Q: The target is a response regulatory domain-containing protein from Siphonobacter: MFNCLLLHRSYLTNTLLEHYIRRTGCLDLTWTGSYSSEAVQEIRSGKYDLVFVSLPEPHSLLPEPLVTTLRHCKSLILSSLYPEHLYAHYQLERLHFLTEPFPAQQFQQAIEKYIALAESGY

The starting minibinder is: RRRRRRRELERLYIELLRRFAERASRYLRAYAEENDEELPEEVFEYIDRQISSLYQIRRELQEELEEEQ

Predicted complex (target, then binder):
Amino acid sequence: MFNCLLLHRSYLTNTLLEHYIRRTGCLDLTWTGSYSSEAVQEIRSGKYDLVFVSLPEPHSLLPEPLVTTLRHCKSLILSSLYPEHLYAHYQLERLHFLTEPFPAQQFQQAIEKYIALAESGY
Amino acid sequence: RRRRRRRELERLYIELLRRFAERASRYLRAYAEENDEELPEEVFEYIDRQISSLYQIRRELQEELEEEQ
């Protein structure tokens, strides 16, 4: 069972991810929120195995404390309506990038790869 | 010029996807409010079919842009 945190700005993305996460049977979504100081505190708590971030429009900047925190995440999955290269300036080391909106199959493939990597880390 | 037109098409398609996301969000929120904050599986299946179709079109556009580079 992997503990998940989700940062989002879209009701559709949050609702779909929550649904997709529940269908896995091995992920548990226990915190959702916006790009806030509370999110920084939650991520830094070390309680989460997997962090999902639905990115804002490329012109809308994430707060610097959050970006710094996300750079230290071991298991970060990013998503956006926009191409990933528009976010290269953040210099984030993500496991996967999902183009929004993404169908359930694309989510499942990304999670299967994560689980395989986590299990092989023994 | 051809690469520029294809980038313009991708931008217009992204705007279409954004409008889809806004409309779908309104629909899902309204449905949840009427149904005690629960969304039935068939609602998710319907939305997922729409997303799958849009995702395929976006992939085709992205492949064309990559081929031009």

A: All structures and binding effects here are computed predictions, not measurements.

Q: What does A21D/Y55V do to the binder?

A: Predicted affinity increases. On the first helix, Ala21 only grazed the target's Leu12, whereas Asp21 packs against it, forms a salt bridge with Arg9 and hydrogen-bonds to Ser10. On the second helix, Val55 gives up the tyrosine's packing on the target's Pro103 and hydrogen bond to Gln106. The new polar contacts plausibly outweigh that loss, though the changes are not separated. This design becomes the parent, the base for further changes.

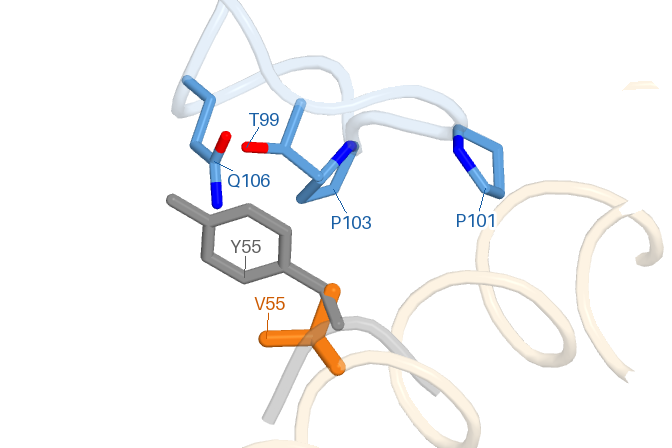
Y55V near the target's Pro101, Pro103 and Gln106, with the old side chain gray, the new one orange and target residues blue. Dashes in these pictures mark polar contacts in a single prediction; the text counts only contacts that most of the models share.

Q: What about F20L/L28T/I51A?

A: There is a large decrease in predicted affinity, and no reliable complex emerges. In the parent, Phe20 touches the target's Leu12 and Pro101, Leu28 lies against Tyr11, Leu12 and Thr15, and Ile51 covers Pro101 through Pro103. Shrinking all three probably removes too much hydrophobic packing.

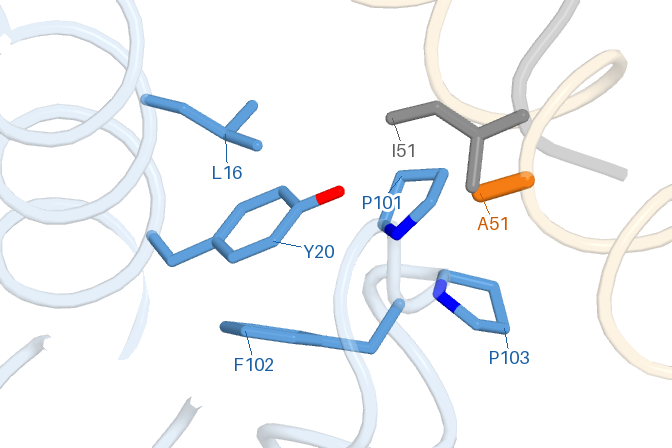
I51A beside the target's Pro101, Phe102 and Pro103.

Q: And R6L/E41D/F44L?

A: Predicted affinity decreases. Binder position 6 makes no lasting contact either way. Glu41 hydrogen-bonded to the target's His19 and paired with Arg23; the shorter Asp41 rests on His19 and pairs with Arg22 instead. Leu44 keeps the phenylalanine's contact with His19 but no longer reaches Thr15. Thinner packing may contribute, and the parent stays.

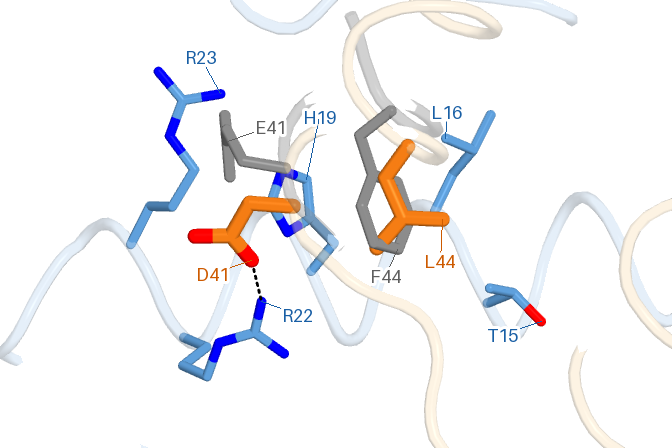
F44L and E41D with the target's Thr15, His19, Arg22 and Arg23.

Q: How does F20A/R29K/R58N fare?

A: It lowers predicted affinity. Ala20 cannot reach the target's Leu12 and Pro101 as the ring did, and Asn58 loses the arginine's contact with Thr99. Lys29 still lies on the target's Tyr11, so the two shortened side chains are the likelier causes.

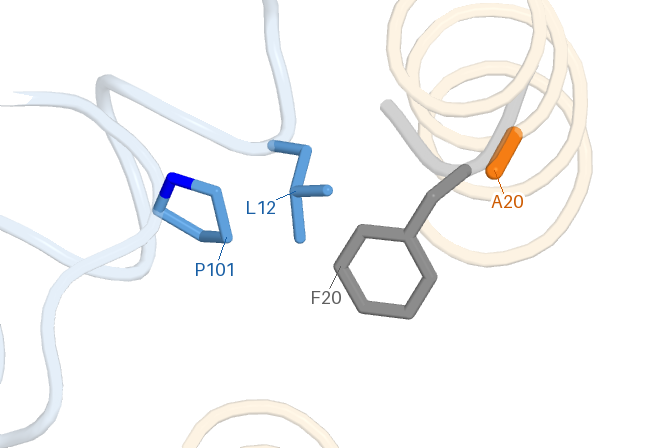
F20A near the target's Leu12 and Pro101.

Q: What happens with F20M/E41W/L54Q?

A: Predicted affinity decreases sharply. Met20 does not keep the ring's packing, and Trp41, lacking a negative charge, loses the glutamate's links to the target's His19 and Arg23. Gln54 only skims the target's Pro101, as leucine did. The binder's Ala24 and Leu28 also slip off the target's Leu12, suggesting a wider loosening.

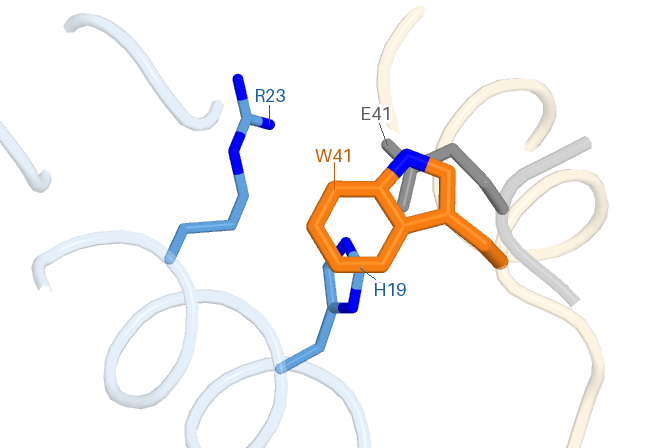
E41W with the target's His19 and Arg23.

Q: And L28Y/R29F?

A: The decrease in predicted affinity is steep, with no dependable binding arrangement. Both original residues lie against the target's Tyr11, and Leu28 also meets Leu12 and Thr15. Two rigid rings may crowd a spot that suits more flexible side chains.

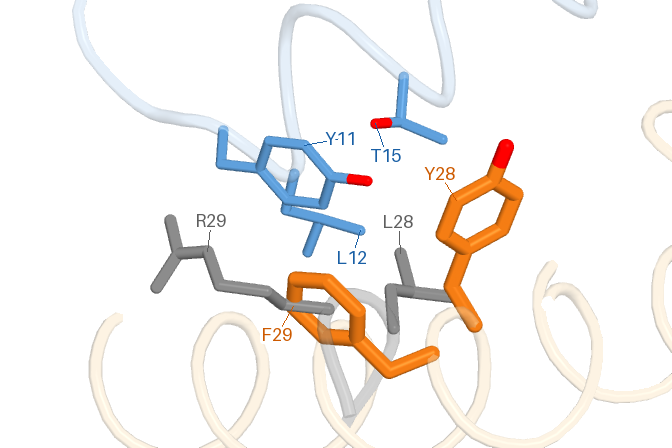
L28Y and R29F by the target's Tyr11, Leu12 and Thr15.

Q: What comes of D21A/D36G/E45D/I51L?

A: Predicted affinity decreases. Ala21 forfeits the aspartate's bonds to the target's Arg9 and Ser10, and several binder neighbors lose hold of Leu12. Leu51 keeps the target's Pro101 and Pro103 but misses Phe102. Asp45 gains a salt bridge to the target's Arg23, while loop position 36 stays out of contact. Losing Asp21 is a plausible cause, in keeping with the first step.

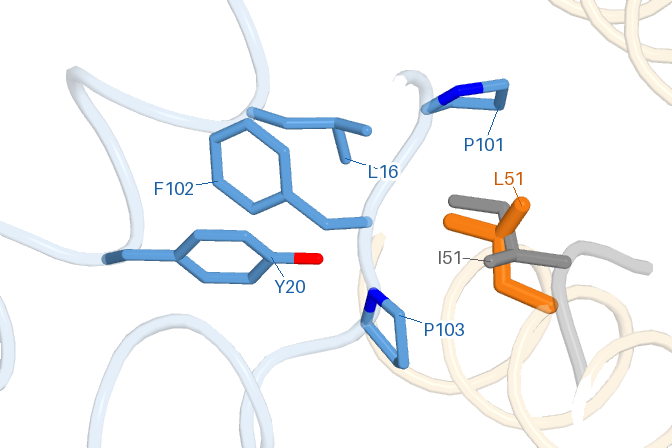
I51L among the target's Pro101, Phe102 and Pro103.

Q: What does S25D/S52L do?

A: Predicted affinity is essentially unchanged. Ser25 hydrogen-bonded to the backbone of the target's Leu12; Asp25 bonds to that of Tyr11 as well, and Leu52 packs on Pro103, which serine only brushed. However, the binder's Asp21 loses its bond to the target's Ser10, and Phe20 leaves Leu12. Gains and losses seem to cancel, so the parent is kept.

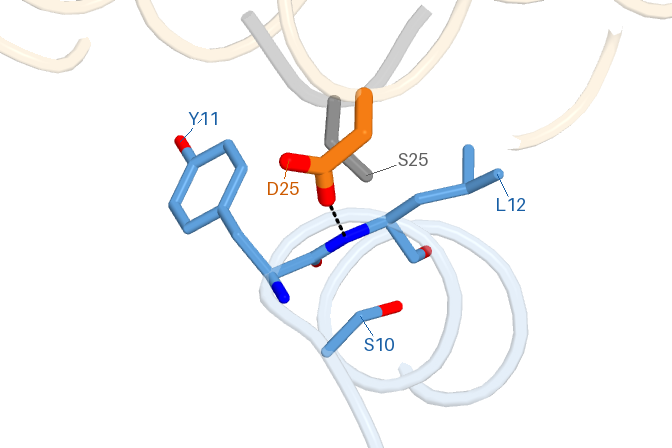
S25D next to the target's Ser10, Tyr11 and Leu12.

Q: How about F20L/S25A?

A: This brings a large decrease in predicted affinity, and the binder finds no settled position. Alanine lacks the hydroxyl that bonded to the target's Leu12 backbone, and leucine offers less surface than phenylalanine to Leu12 and Pro101. Either could matter, although F20L also featured in the second step.

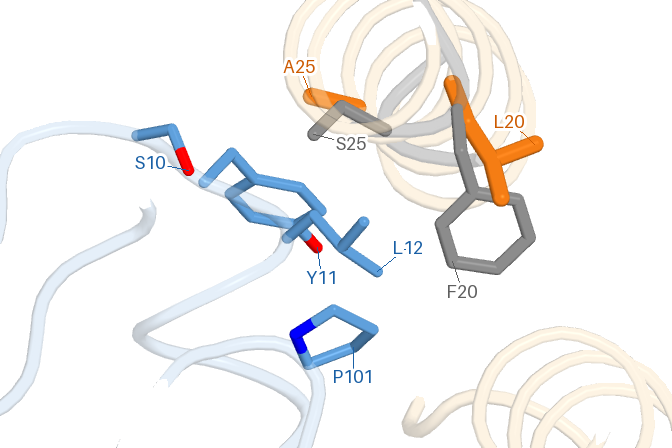
S25A and F20L around the target's Tyr11, Leu12 and Pro101.

Q: And L17R/E41D/F44L?

A: Predicted affinity increases. Leu17 simply packed on the target's Leu81 and Pro101. Arg17 keeps those contacts, adds Thr99 and hydrogen-bonds to the backbones of Leu81 and Glu100. Its long stem can act as a hydrophobic residue while its tip serves backbone carbonyls. Asp41 and Leu44 both rest on the target's His19, and the binder's Glu45 takes over the salt bridge to Arg23. Since E41D/F44L lowered predicted affinity alongside R6L, Arg17 is the likely source of the gain. All three changes pass into the new parent.

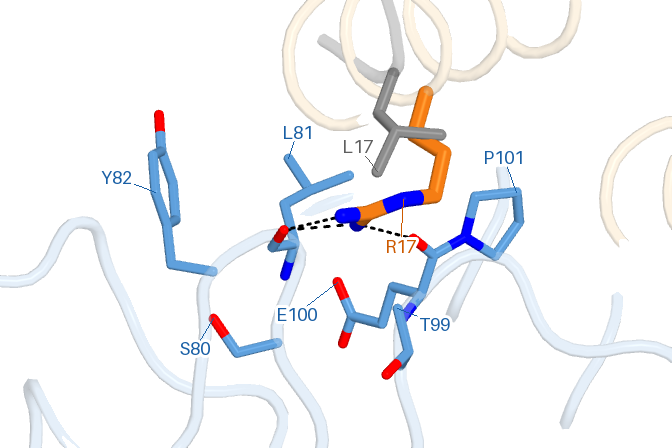
L17R with the target's Leu81, Thr99, Glu100 and Pro101.

Q: What follows from Y46G/I51L?

A: Predicted affinity stays about level. Binder position 46 has no stable contact before or after. Leu51 still covers the target's Pro101 and Pro103, though not Phe102, so this hydrophobic patch seems to accept either isomer. Neither change is kept.

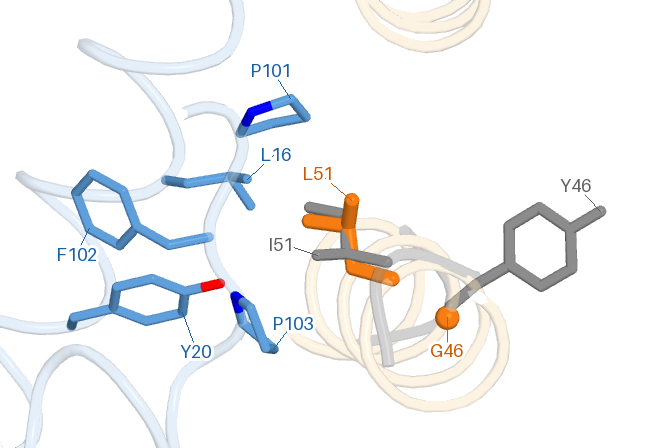
I51L and Y46G, with the target's Pro101, Phe102 and Pro103.

Q: What about A24Q/E45F/L54V/R59I?

A: Predicted affinity decreases greatly, leaving no credible complex. Ala24 sits against the target's Leu12, where glutamine may not fit, and Phe45 cannot keep the salt bridge to Arg23. The binder's Leu54 and Arg59 had little or no contact, making them less obvious suspects.

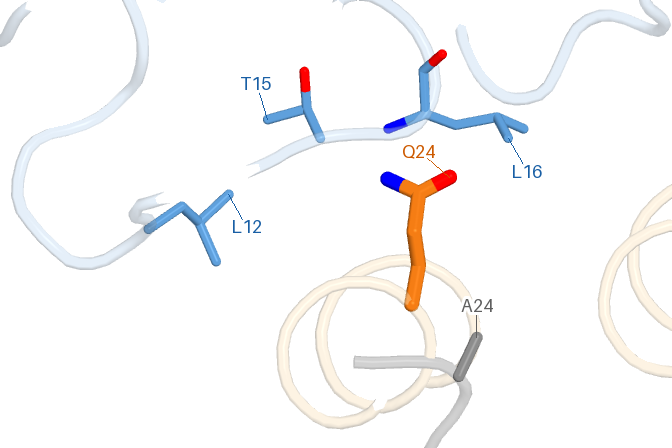
A24Q facing the target's Leu12, Thr15 and Leu16.

Q: And E8R/I14W/E45D/I51L?

A: An increase in predicted affinity follows. Ile14 touched the target's Tyr82 and Pro83; Trp14 lies across Leu81 and Tyr82 and hydrogen-bonds to the Leu81 backbone, as its ring NH allows. Asp45 retains the salt bridge to the target's Arg23 and adds a hydrogen bond to His19. Leu51 spans Pro101 through Pro103, and Arg8 stays clear of the target. The binder's Ser25 loses its backbone bond, but a like-charge approach between Asp21 and the target's Glu100 also disappears. Trp14 and Asp45 are plausible contributors, though neither is isolated. All four changes enter the parent.

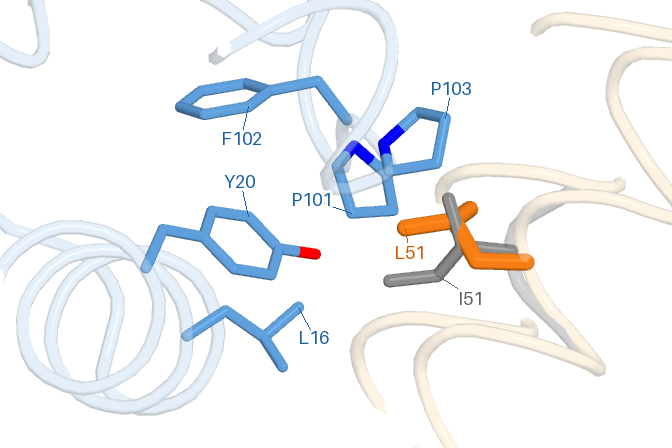
I51L against the target's Pro101, Phe102 and Pro103.

Q: What is the effect of W14R/I47V?

A: Predicted affinity decreases heavily, and the binder's placement becomes uncertain. Arginine can donate hydrogen bonds but lacks the broad ring that tryptophan lays on the target's Leu81 and Tyr82. Valine also shortens the side chain that packed on the target's Leu16.

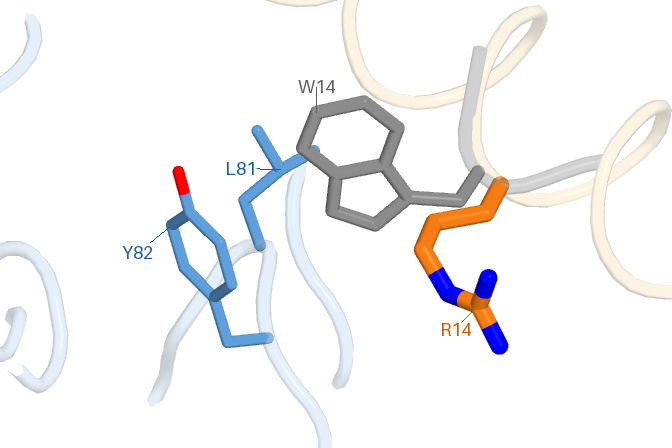
W14R laid onto the parent's pose, by the target's Leu81 and Tyr82.

Q: And R1G/W14R/S52A?

A: Again the decrease in predicted affinity is large, with no trustworthy complex. The binder's Arg1 had no persistent contact and Ser52 hardly met the target's Pro103. Ile47 is intact here, which points toward the loss of Trp14.

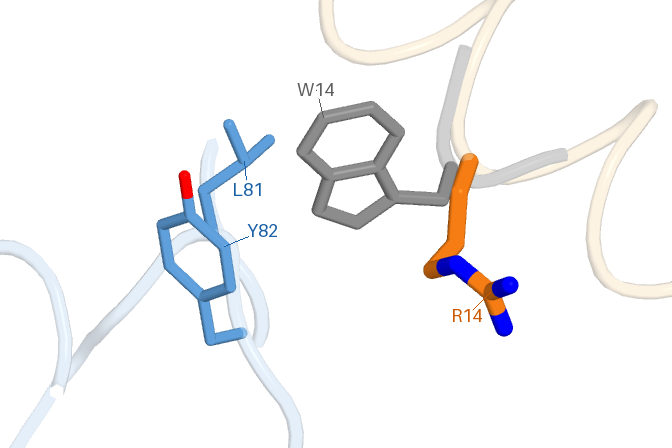
W14R placed on the parent's pose, with the target's Leu81 and Tyr82.

Q: How does W14R/I47V/S52A do?

A: It too decreases predicted affinity steeply and yields no convincing arrangement. W14R is the only change common to these three steps, strengthening the inference that the target's Leu81 and Tyr82 suit an aromatic partner better than a charged one.

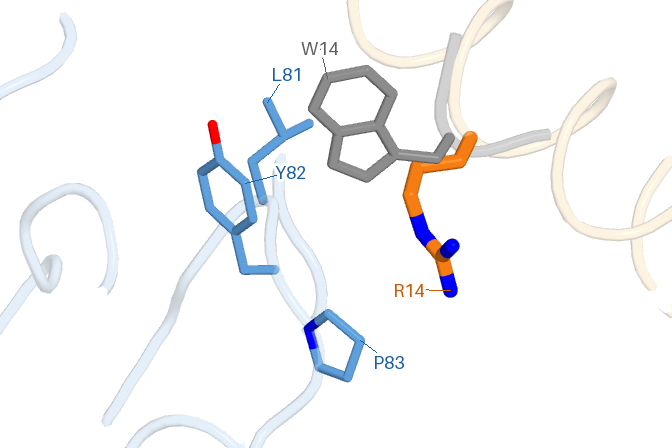
W14R overlaid on the parent's pose, near the target's Leu81, Tyr82 and Pro83.

Q: What about R17K/F20Y/L44F/S52D?

A: Predicted affinity decreases by a wide margin. Lys17 keeps the arginine's backbone bonds but loses the target's Thr99. Tyr20 adds contact with Pro101, Phe44 adds Thr15 and Leu16, and Asp52 remains marginal. Meanwhile the binder's Trp14 and Asp45 lose their hydrogen bonds to the target's Leu81 and His19. Those losses may matter, but the contacts do not readily explain so large a drop.

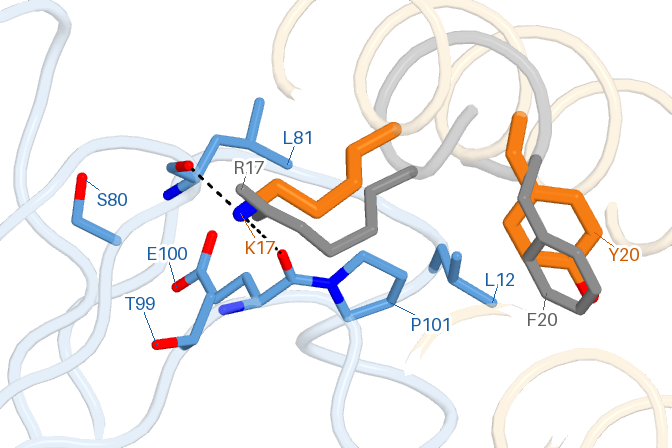
R17K and F20Y with the target's Leu12, Leu81, Thr99, Glu100 and Pro101.

Q: Which design comes out best?

A: The one from the E8R/I14W/E45D/I51L step, which also carries A21D/Y55V and L17R/E41D/F44L. Its modelled interface is confident, and its predicted affinity is far above the start's.

Its sequence is: RRRRRRRRLERLYWELRRRFDERASRYLRAYAEENDEELPDEVLDYIDRQLSSLVQIRRELQEELEEEQ

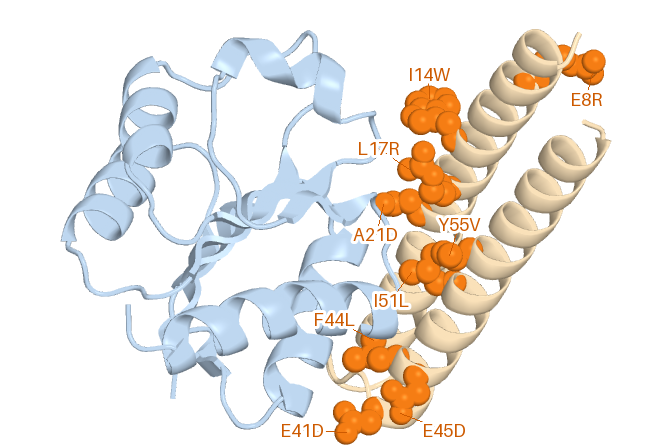
The final complex, with the target pale blue, the binder pale orange and side chains that differ from the start as orange spheres.

Q: What does this target want from a binder?

A: On the first helix, the predictions favor side chains that both pack and hydrogen-bond: Trp14 on the target's Leu81 and Tyr82, Arg17 reaching the backbones of Leu81 and Glu100, and Asp21 at Ser10. Around the target's Leu12 and Tyr11, they favor Phe20, a small residue at 24, and Leu28 with a long, flexible neighbor at 29.

On the second helix, they favor acidic residues: Asp45 for the target's His19 and Arg23, and Asp48, never varied, for Tyr20 and the Ala104 backbone. Aliphatic residues complete the face, with Ile47 on the target's Leu16 and leucine or isoleucine at 51 over Pro101 through Pro103.

The predictions disfavor arginine at 14 and replacements for Phe20, and more tentatively bulk at 24, rings at 28 and 29, and alanine at 21 or 51. Because the changes came in groups, each single-position preference remains an inference.